Engineer: The target is an ester cyclase from Novosphingobium sp. PASSN1.

Target sequence: MRSHGLRPMGLYRHPLKRRRDTNMSYDLWDIAQTIDRAFHARDIEGIATYWDDEIDYVAPGASLIGKDARRLAEQVWFDAFPDAHIHVRSHFVGQDFVLMESTMTGTHTGPFLTGEMTIPPTGRRINGDYAVLLHFREGKIIKQRIYFDRLALMLDIGLGPTVIGDR

Starting minibinder: MDEEIREALRAVIRDPSSPTLIRFLAALAQRRDPGSPRERRLARKLLPHLEAFEAAVESGDPDVPPLSPSEMAMVRSYIRIIRRFLG

The predicted pose of the binder on its target:
């Protein structure tokens, strides 16, 4: 077995083979955990395996469609925080979605594209809570929504009440 | 201003992870309309440079750095973003 907590794939908890009742069954939490492992390995292509070609992505400061645009959005985070680490605090699995409440930590050591500006590295650490909602169809993510306090993130890297331009 | 953006794009084409290139591509990727005439002109100018860069990497040109598979996938994504924007 793949030892994931939501359900085993392909074997035996049901009295019927699923061929009567479903076309395909996916362990969505296992997919989400696989994506997080790929994220920690900085393996964008491993993550992209699960993106639908027309994935609909919305996060604070970003709204985009398509695998190529989504790949770009992920690279922005890897560039800004090469040591980024995700800790999933809780998760909820529905029939076609996973919702996670997570914490990201990292050090701002590369350029960070946010909105219409690029913030040069500040050397500061971030520690921020966020939620992510993944909607699935046939094992692929067709919609992703990310929710976090963007002001809190900017304050972590020193942009809030600190005078901008003060070195 | 427009020329400063063009010069910045030209100067960083050899670094596909450049913040300036990524910012322009992110703007194009979020467009739901054909974009401004300026954006379209810049996209049309940028595309053959990116295509030439991809080809140079694929052929092992010693004047360009080798790219990891994920870096190469990113370059191909840049090209497809521009192609989709231009129609």
């Amino acid at each position: 077995m793949r030892s994931h907590g939501l359900r085993p794939m392909g074997l035996y908890r049901h009295p019927l083979k699923r061929r009567r009742d479903t076309n395909m069954s996916y362990d969505l939490w296992d997919i989400a955990q696989t994506i997080d492992r790929a994220f920690h390995a900085r393996d964008i292509e491993g993550i992209a395996t699960y993106w639908d070609d027309e994935i609909d992505y919305v996060a604070p400061g970003a709204s985009l469609i398509g695998k190529d645009a989504r790949r770009l959005a992920e690279q922005v985070w890897f560039d800004a925080f090469p040591d980024a680490h995700i800790h999933v605090r809780s998760h909820f699995v529905g029939q076609d979605f996973v919702l996670m409440e997570s914490t990201m930590t990292g050090t701002h050591t590369g350029p960070f594209l946010t909105g219409e500006m690029t913030i040069p590295p500040t050397g500061r650490r971030i520690n921020g809570d966020y939620a992510v909602l993944l909607h699935f169809r046939e094992g692929k993510i067709i919609k992703q929504r990310i929710y976090f306090d963007r002001l809190a993130l900017m304050l972590d890297i020193g942009l809030g009440p600190t005078v901008i331009g003060d070195r | 201003m427009d020329e400063e953006i063009r010069e910045a794009l030209r100067a960083v084409i050899r670094d596909p992870s450049s913040p300036t290139l990524i910012r322009f591509l992110a703007a194009l990727a979020q467009r739901r309309d054909p974009g401004s005439p300026r954006e379209r002109r810049l996209a049309r100018k940028l595309l053959p440079h990116l295509e030439a860069f991809e080809a140079a990497v694929e052929s092992g040109d010693p004047d360009v750095p080798p790219l990891s598979p994920s870096e190469m996938a990113m370059v191909r994504s840049y090209i497809r973003i521009i192609r989709r924007f231009l129609g």

Analyst: All structures and outcomes here are computed from models of the complex, not measured.

Engineer: The first step is Arg80→Tyr. This arginine in the binder's fourth helix packs against the target's Asp68 and forms a salt bridge with it, but also sits near the like charge of the target's Arg71. What happens?

Analyst: Predicted affinity decreases sharply, and the binder has no reliable placement. Pairing with Asp68 probably matters more than any repulsion from Arg71. The starting design remains the baseline.

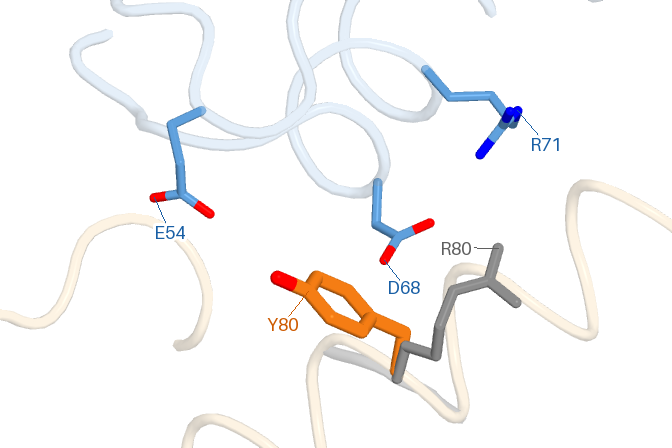
Arg80→Tyr overlaid on the baseline pose, with the old side chain in gray, the new one in orange and target Glu54, Asp68 and Arg71 in blue. Here and below, any dashes link polar atoms that lie close in one sampled model; the description keeps to bonds found in a majority of the models.

Engineer: What about Arg80→Leu, a smaller replacement for that partner of Asp68?

Analyst: It is predicted to destabilize the complex greatly, again leaving the pose uncertain. Both an aromatic and an aliphatic side chain fare badly, which points to the lost positive charge. Arg80 stays.

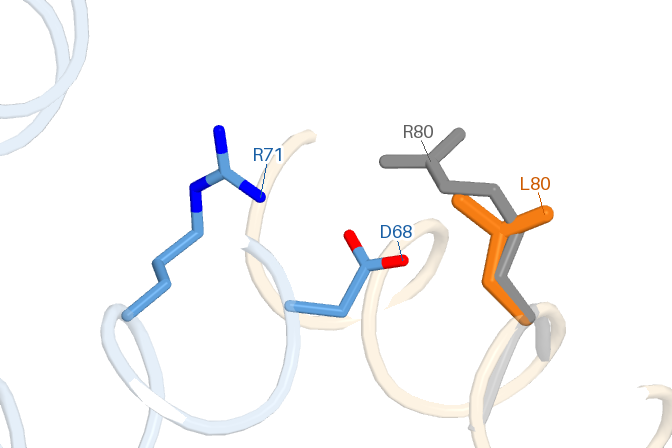
Arg80→Leu overlaid on the baseline pose, with target Asp68 and Arg71.

Engineer: One turn along the helix, binder Arg84 forms a salt bridge with Glu54, in a target loop. How does Arg84→Tyr fare?

Analyst: The modelled interaction gets much weaker, with no dependable binding position. Tyrosine cannot supply the ion pair, and its rigid ring may suit this polar spot poorly. The baseline is unchanged.

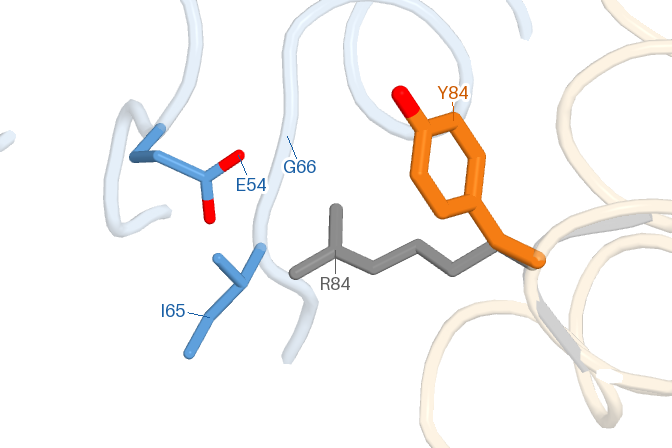
Arg84→Tyr overlaid on the baseline pose, with target Glu54, Ile65 and Gly66.

Engineer: Binder Ile81 lies against the target's Asp68. And if the mutation is Ile81→Tyr?

Analyst: Predicted affinity falls steeply, so isoleucine stays. There is no trustworthy pose to inspect, but a large ring may not fit where the binder's helix meets the target's.

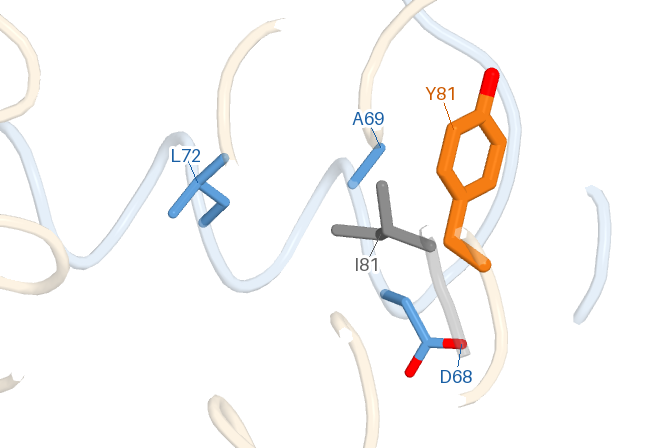
Ile81→Tyr overlaid on the baseline pose, with target Asp68, Ala69 and Leu72.

Engineer: Next is Met74→Gln, also in the fourth helix. The methionine packs against the target's Arg71 and Gln75.

Analyst: The modelled interaction weakens considerably. Glutamine only grazes Gln75, and the target's Leu72 loses contact with binder Ile22 while gaining it with Ile81. Glutamine is about as long as methionine but polar, so this position probably needs nonpolar packing surface. The mutation is dropped.

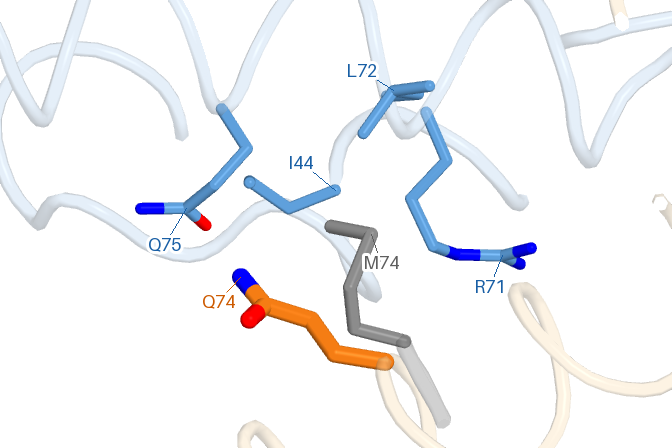
Met74→Gln, with target Arg71, Leu72 and Gln75.

Engineer: Back at the isoleucine resting on the target's Asp68, what does Ile81→Arg do?

Analyst: It is predicted to destabilize the complex severely, and no clear pose emerges. A nearby aspartate does not guarantee a useful salt bridge. Taken with tyrosine, this suggests room only for a compact, nonpolar side chain. Ile81 is retained.

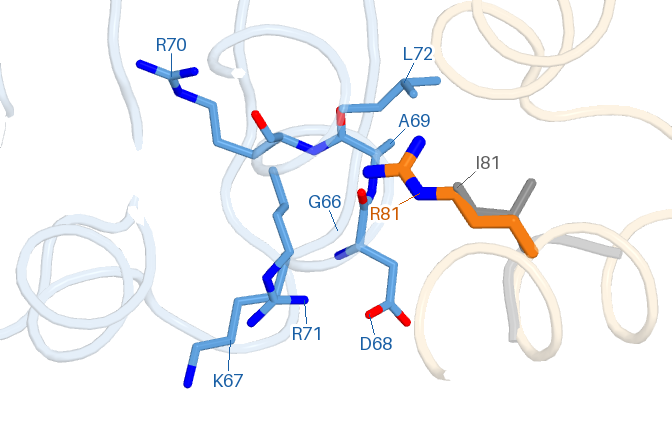
Ile81→Arg overlaid on the baseline pose, with target Asp68, Ala69, Arg71 and Leu72.

Engineer: Binder Ala73, in the same helix, touches the target's Glu45. How about Ala73→Arg?

Analyst: Predicted affinity is essentially unchanged. Arginine keeps the packing and adds a salt bridge to Glu45, while binder Ile81 gains contact with the target's Ala69. The new ion pair may only repay the cost of shedding water and immobilizing a flexible side chain. The baseline keeps alanine.

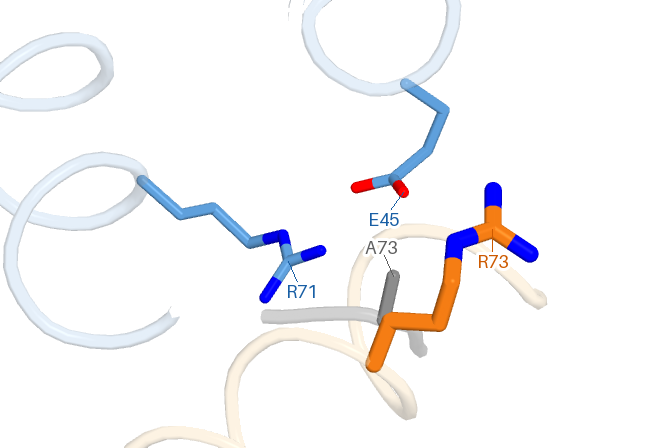
Ala73→Arg, with target Glu45 and Arg71.

Engineer: Binder Tyr78, also in the fourth helix, packs against the target's Leu72. What follows from Tyr78→Asp?

Analyst: A large decrease in predicted affinity, with the binder's position left in doubt. Aspartate removes a broad ring and puts a charge beside a hydrophobic side chain, both likely to be costly. The starting design is still the baseline.

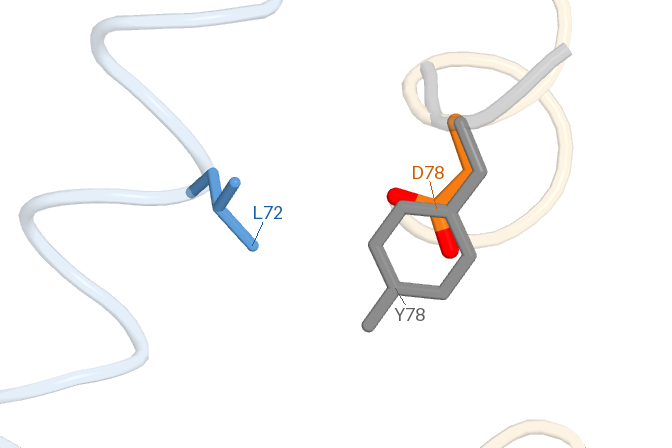
Tyr78→Asp, with target Leu72.

Engineer: In the binder's second helix, Leu25 only brushes that same Leu72. What about Leu25→Phe?

Analyst: This is predicted to stabilize the complex, and it becomes the baseline. Phenylalanine also makes only slight contact with Leu72. Elsewhere, binder Arg23 gains a hydrogen bond to the backbone of target Met117, and binder Ile22 loses its packing on Leu72. The benefit may be indirect, with the larger ring adjusting how the helix sits.

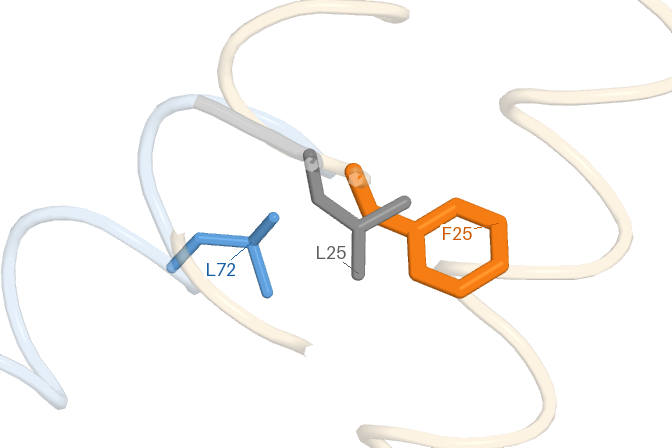
Leu25→Phe, with target Leu72.

Engineer: With Phe25 in place, binder Arg84 now only skims the target's Glu54 and Ile65. How does Arg84→Phe do?

Analyst: The modelled interaction gets far weaker and the pose becomes unreliable, so arginine stays. Such faint contacts don't explain the loss. Since tyrosine also fares badly, the position may need longer-range charge attraction or simply tolerate rings poorly.

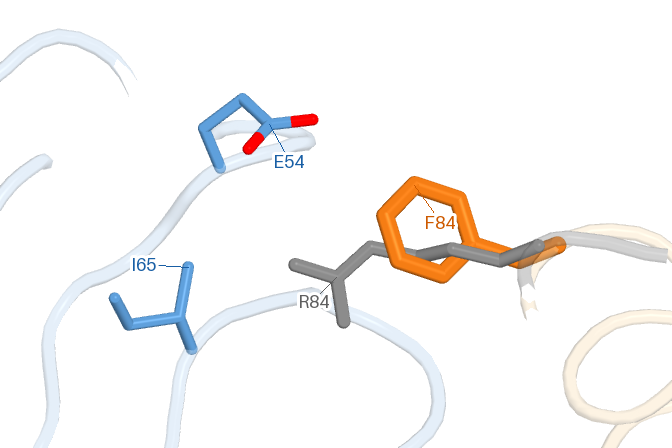
Arg84→Phe, with target Glu54 and Ile65.

Engineer: In this baseline, binder Met74 lies against the target's Leu72 and Gln75. The next mutation is Met74→Trp.

Analyst: Predicted affinity increases. Tryptophan keeps those contacts, extends along the target helix to Val76 and Asp79, and hydrogen-bonds to Asp79. A broad nonpolar ring with its own NH donor seems to suit this mixed surface, supplying packing that glutamine lacks.

The binder's second helix adjusts too. Ala29 gains packing on the target's Asp68 and Ala69, and Gln30 bonds to the backbone of Ile65. Pro19 leaves the target's Pro111, and Arg23 loses its bonds to Met117 and Thr118. Trp74 joins Phe25 in the baseline.

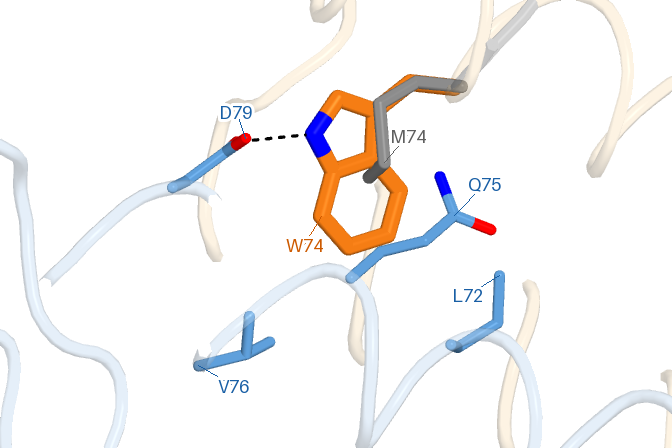
Met74→Trp with the old binder overlaid on the new pose, showing target Leu72, Gln75, Val76 and Asp79.

Engineer: The backbone of binder Ala73 now hydrogen-bonds to the target's Gln75. What does Ala73→Ser change?

Analyst: The modelled interaction holds about steady. Serine preserves the backbone bond and adds one from its side chain to Gln75. As with arginine, the extra polar contact may just replace bonds to water. It is not carried forward.

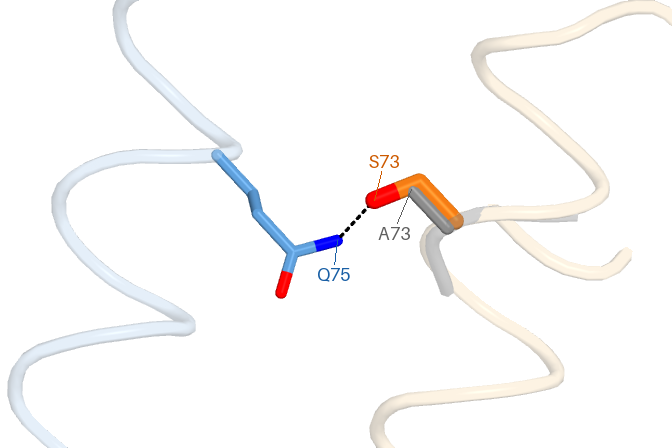
Ala73→Ser, with target Gln75.

Engineer: Arg38, in the binder's third helix, has no persistent contact with the target. What happens with Arg38→Glu?

Analyst: It is predicted to destabilize the complex substantially. Glutamate makes no lasting contact either, yet the pose shifts. Binder Pro19 moves from the target's Thr118 to Pro111, Ile22 trades Leu113 for Leu72 and Gln75, and Arg23 loses a bond to the Gly115 backbone. Reversing the charge might disturb the binder's own structure or its attraction to the target's acidic residues. Arg38 stays.

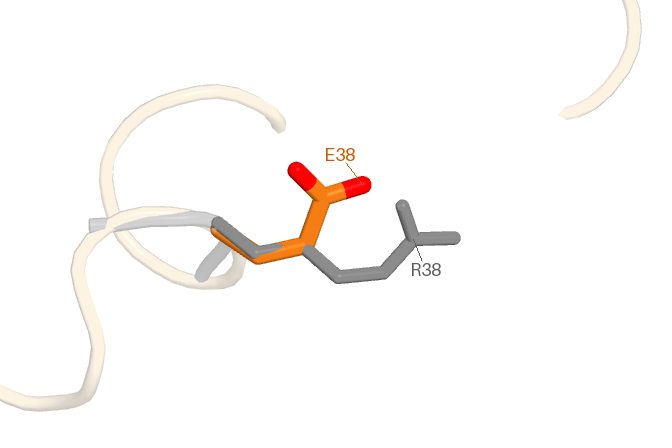
Arg38→Glu with the old binder overlaid on the new pose, and no target residue near enough to draw.

Engineer: Arg32, in a binder loop, forms a salt bridge with the target's Glu54 in this baseline. And Arg32→Val?

Analyst: Predicted affinity drops heavily, and the model offers no convincing placement. Valine has neither the reach nor the charge to pair with Glu54, so an anchor is probably lost. The baseline stands.

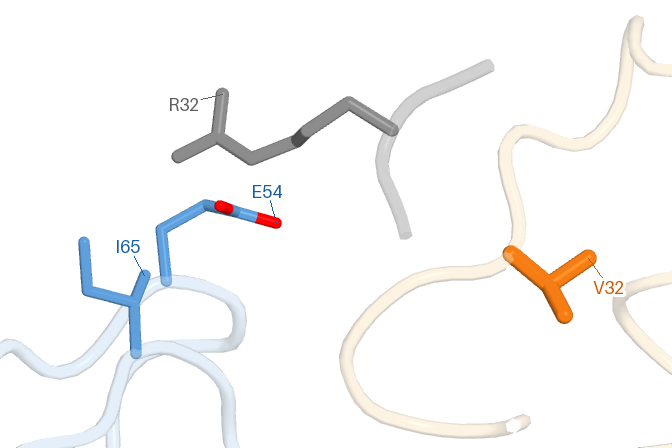
Arg32→Val overlaid on the baseline pose, with target Glu54 and Ile65.

Engineer: His49, in the binder's third helix, makes no consistent target contact. How does His49→Lys fare?

Analyst: The modelled interaction gets stronger, and Lys49 enters the baseline. Lysine does not engage the target either, so contacts don't account for the gain. Added positive charge or a more stable helix could contribute.

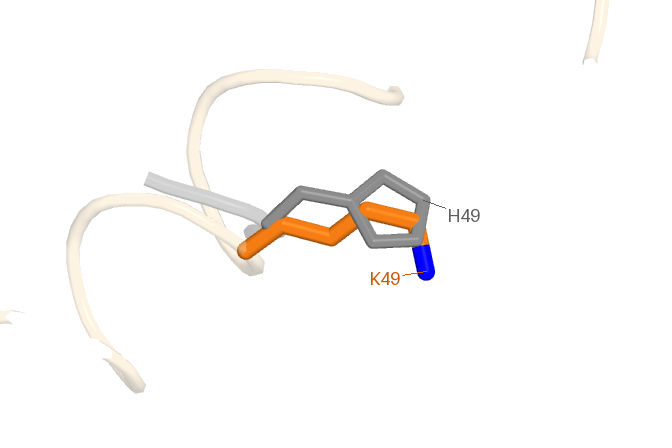
His49→Lys, with no target residue near enough to draw.

Engineer: Binder Arg23, in the second helix, now hydrogen-bonds to the backbone of the target's Gly115 and Met117. What about Arg23→Ser?

Analyst: Predicted affinity decreases. Serine holds no stable contact, and binder Pro19 loses its packing on the target's Thr118. Arginine's length probably lets it reach those backbone carbonyls and hold this end of the helix in place. Arg23 is kept.

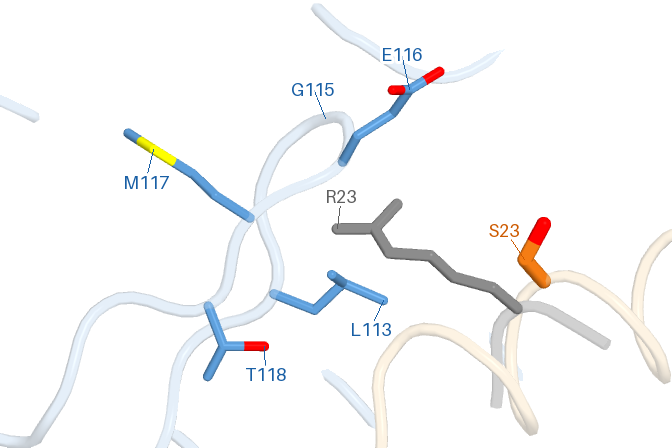
Arg23→Ser, with target Leu113, Gly115, Met117 and Thr118.

Engineer: Which design comes out best overall?

Analyst: The one combining Leu25→Phe, Met74→Trp and His49→Lys. Its predicted affinity is far higher than the starting design's, and its interface is modelled with confidence.

Final sequence: MDEEIREALRAVIRDPSSPTLIRFFAALAQRRDPGSPRERRLARKLLPKLEAFEAAVESGDPDVPPLSPSEMAWVRSYIRIIRRFLG

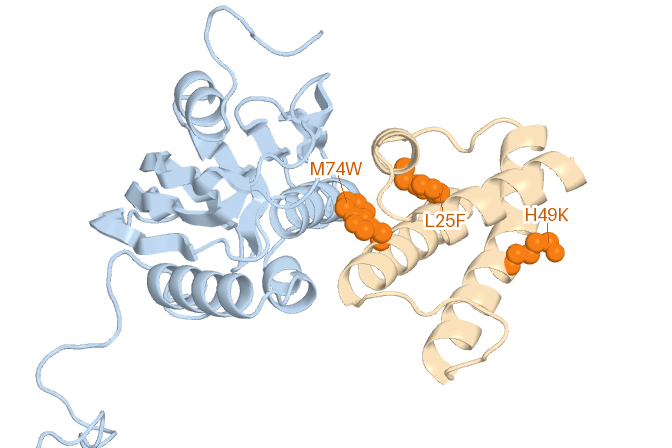
The final complex, with the target in pale blue, the binder in pale orange and the side chains that differ from the start as orange spheres.

Engineer: So what does this target want from a binder?

Analyst: The predictions favor close packing along the target helix from Asp68 to Asp79. Binder position 74 does best with tryptophan, covering Leu72, Gln75 and Val76 while bonding to Asp79. Position 81 favors compact isoleucine against Asp68 and Leu72. Binder Ser70 and Ser77 add hydrogen bonds to Asp79 and Gln75, though neither is varied here.

Around that patch, the models favor arginines. Binder Arg80 packs against Asp68 and Arg71 and, in the final pose, pairs with Glu45. Arg32 pairs with Glu54, and Arg23 reaches the backbone of Gly115 and Met117. From the binder's second helix, Pro19 and Ile22 cover the target's Leu113, while Ala29 and Gln30 meet Ala69.

Residues with little or no final contact also count: the predictions prefer Phe25, Lys49, Arg38, Tyr78 and Arg84 to the alternatives tried. They argue against removing those arginines or the ones at the interface, enlarging position 81, or putting glutamine at 74 or aspartate at 78. Extra polar contacts at position 73 bring no clear predicted gain.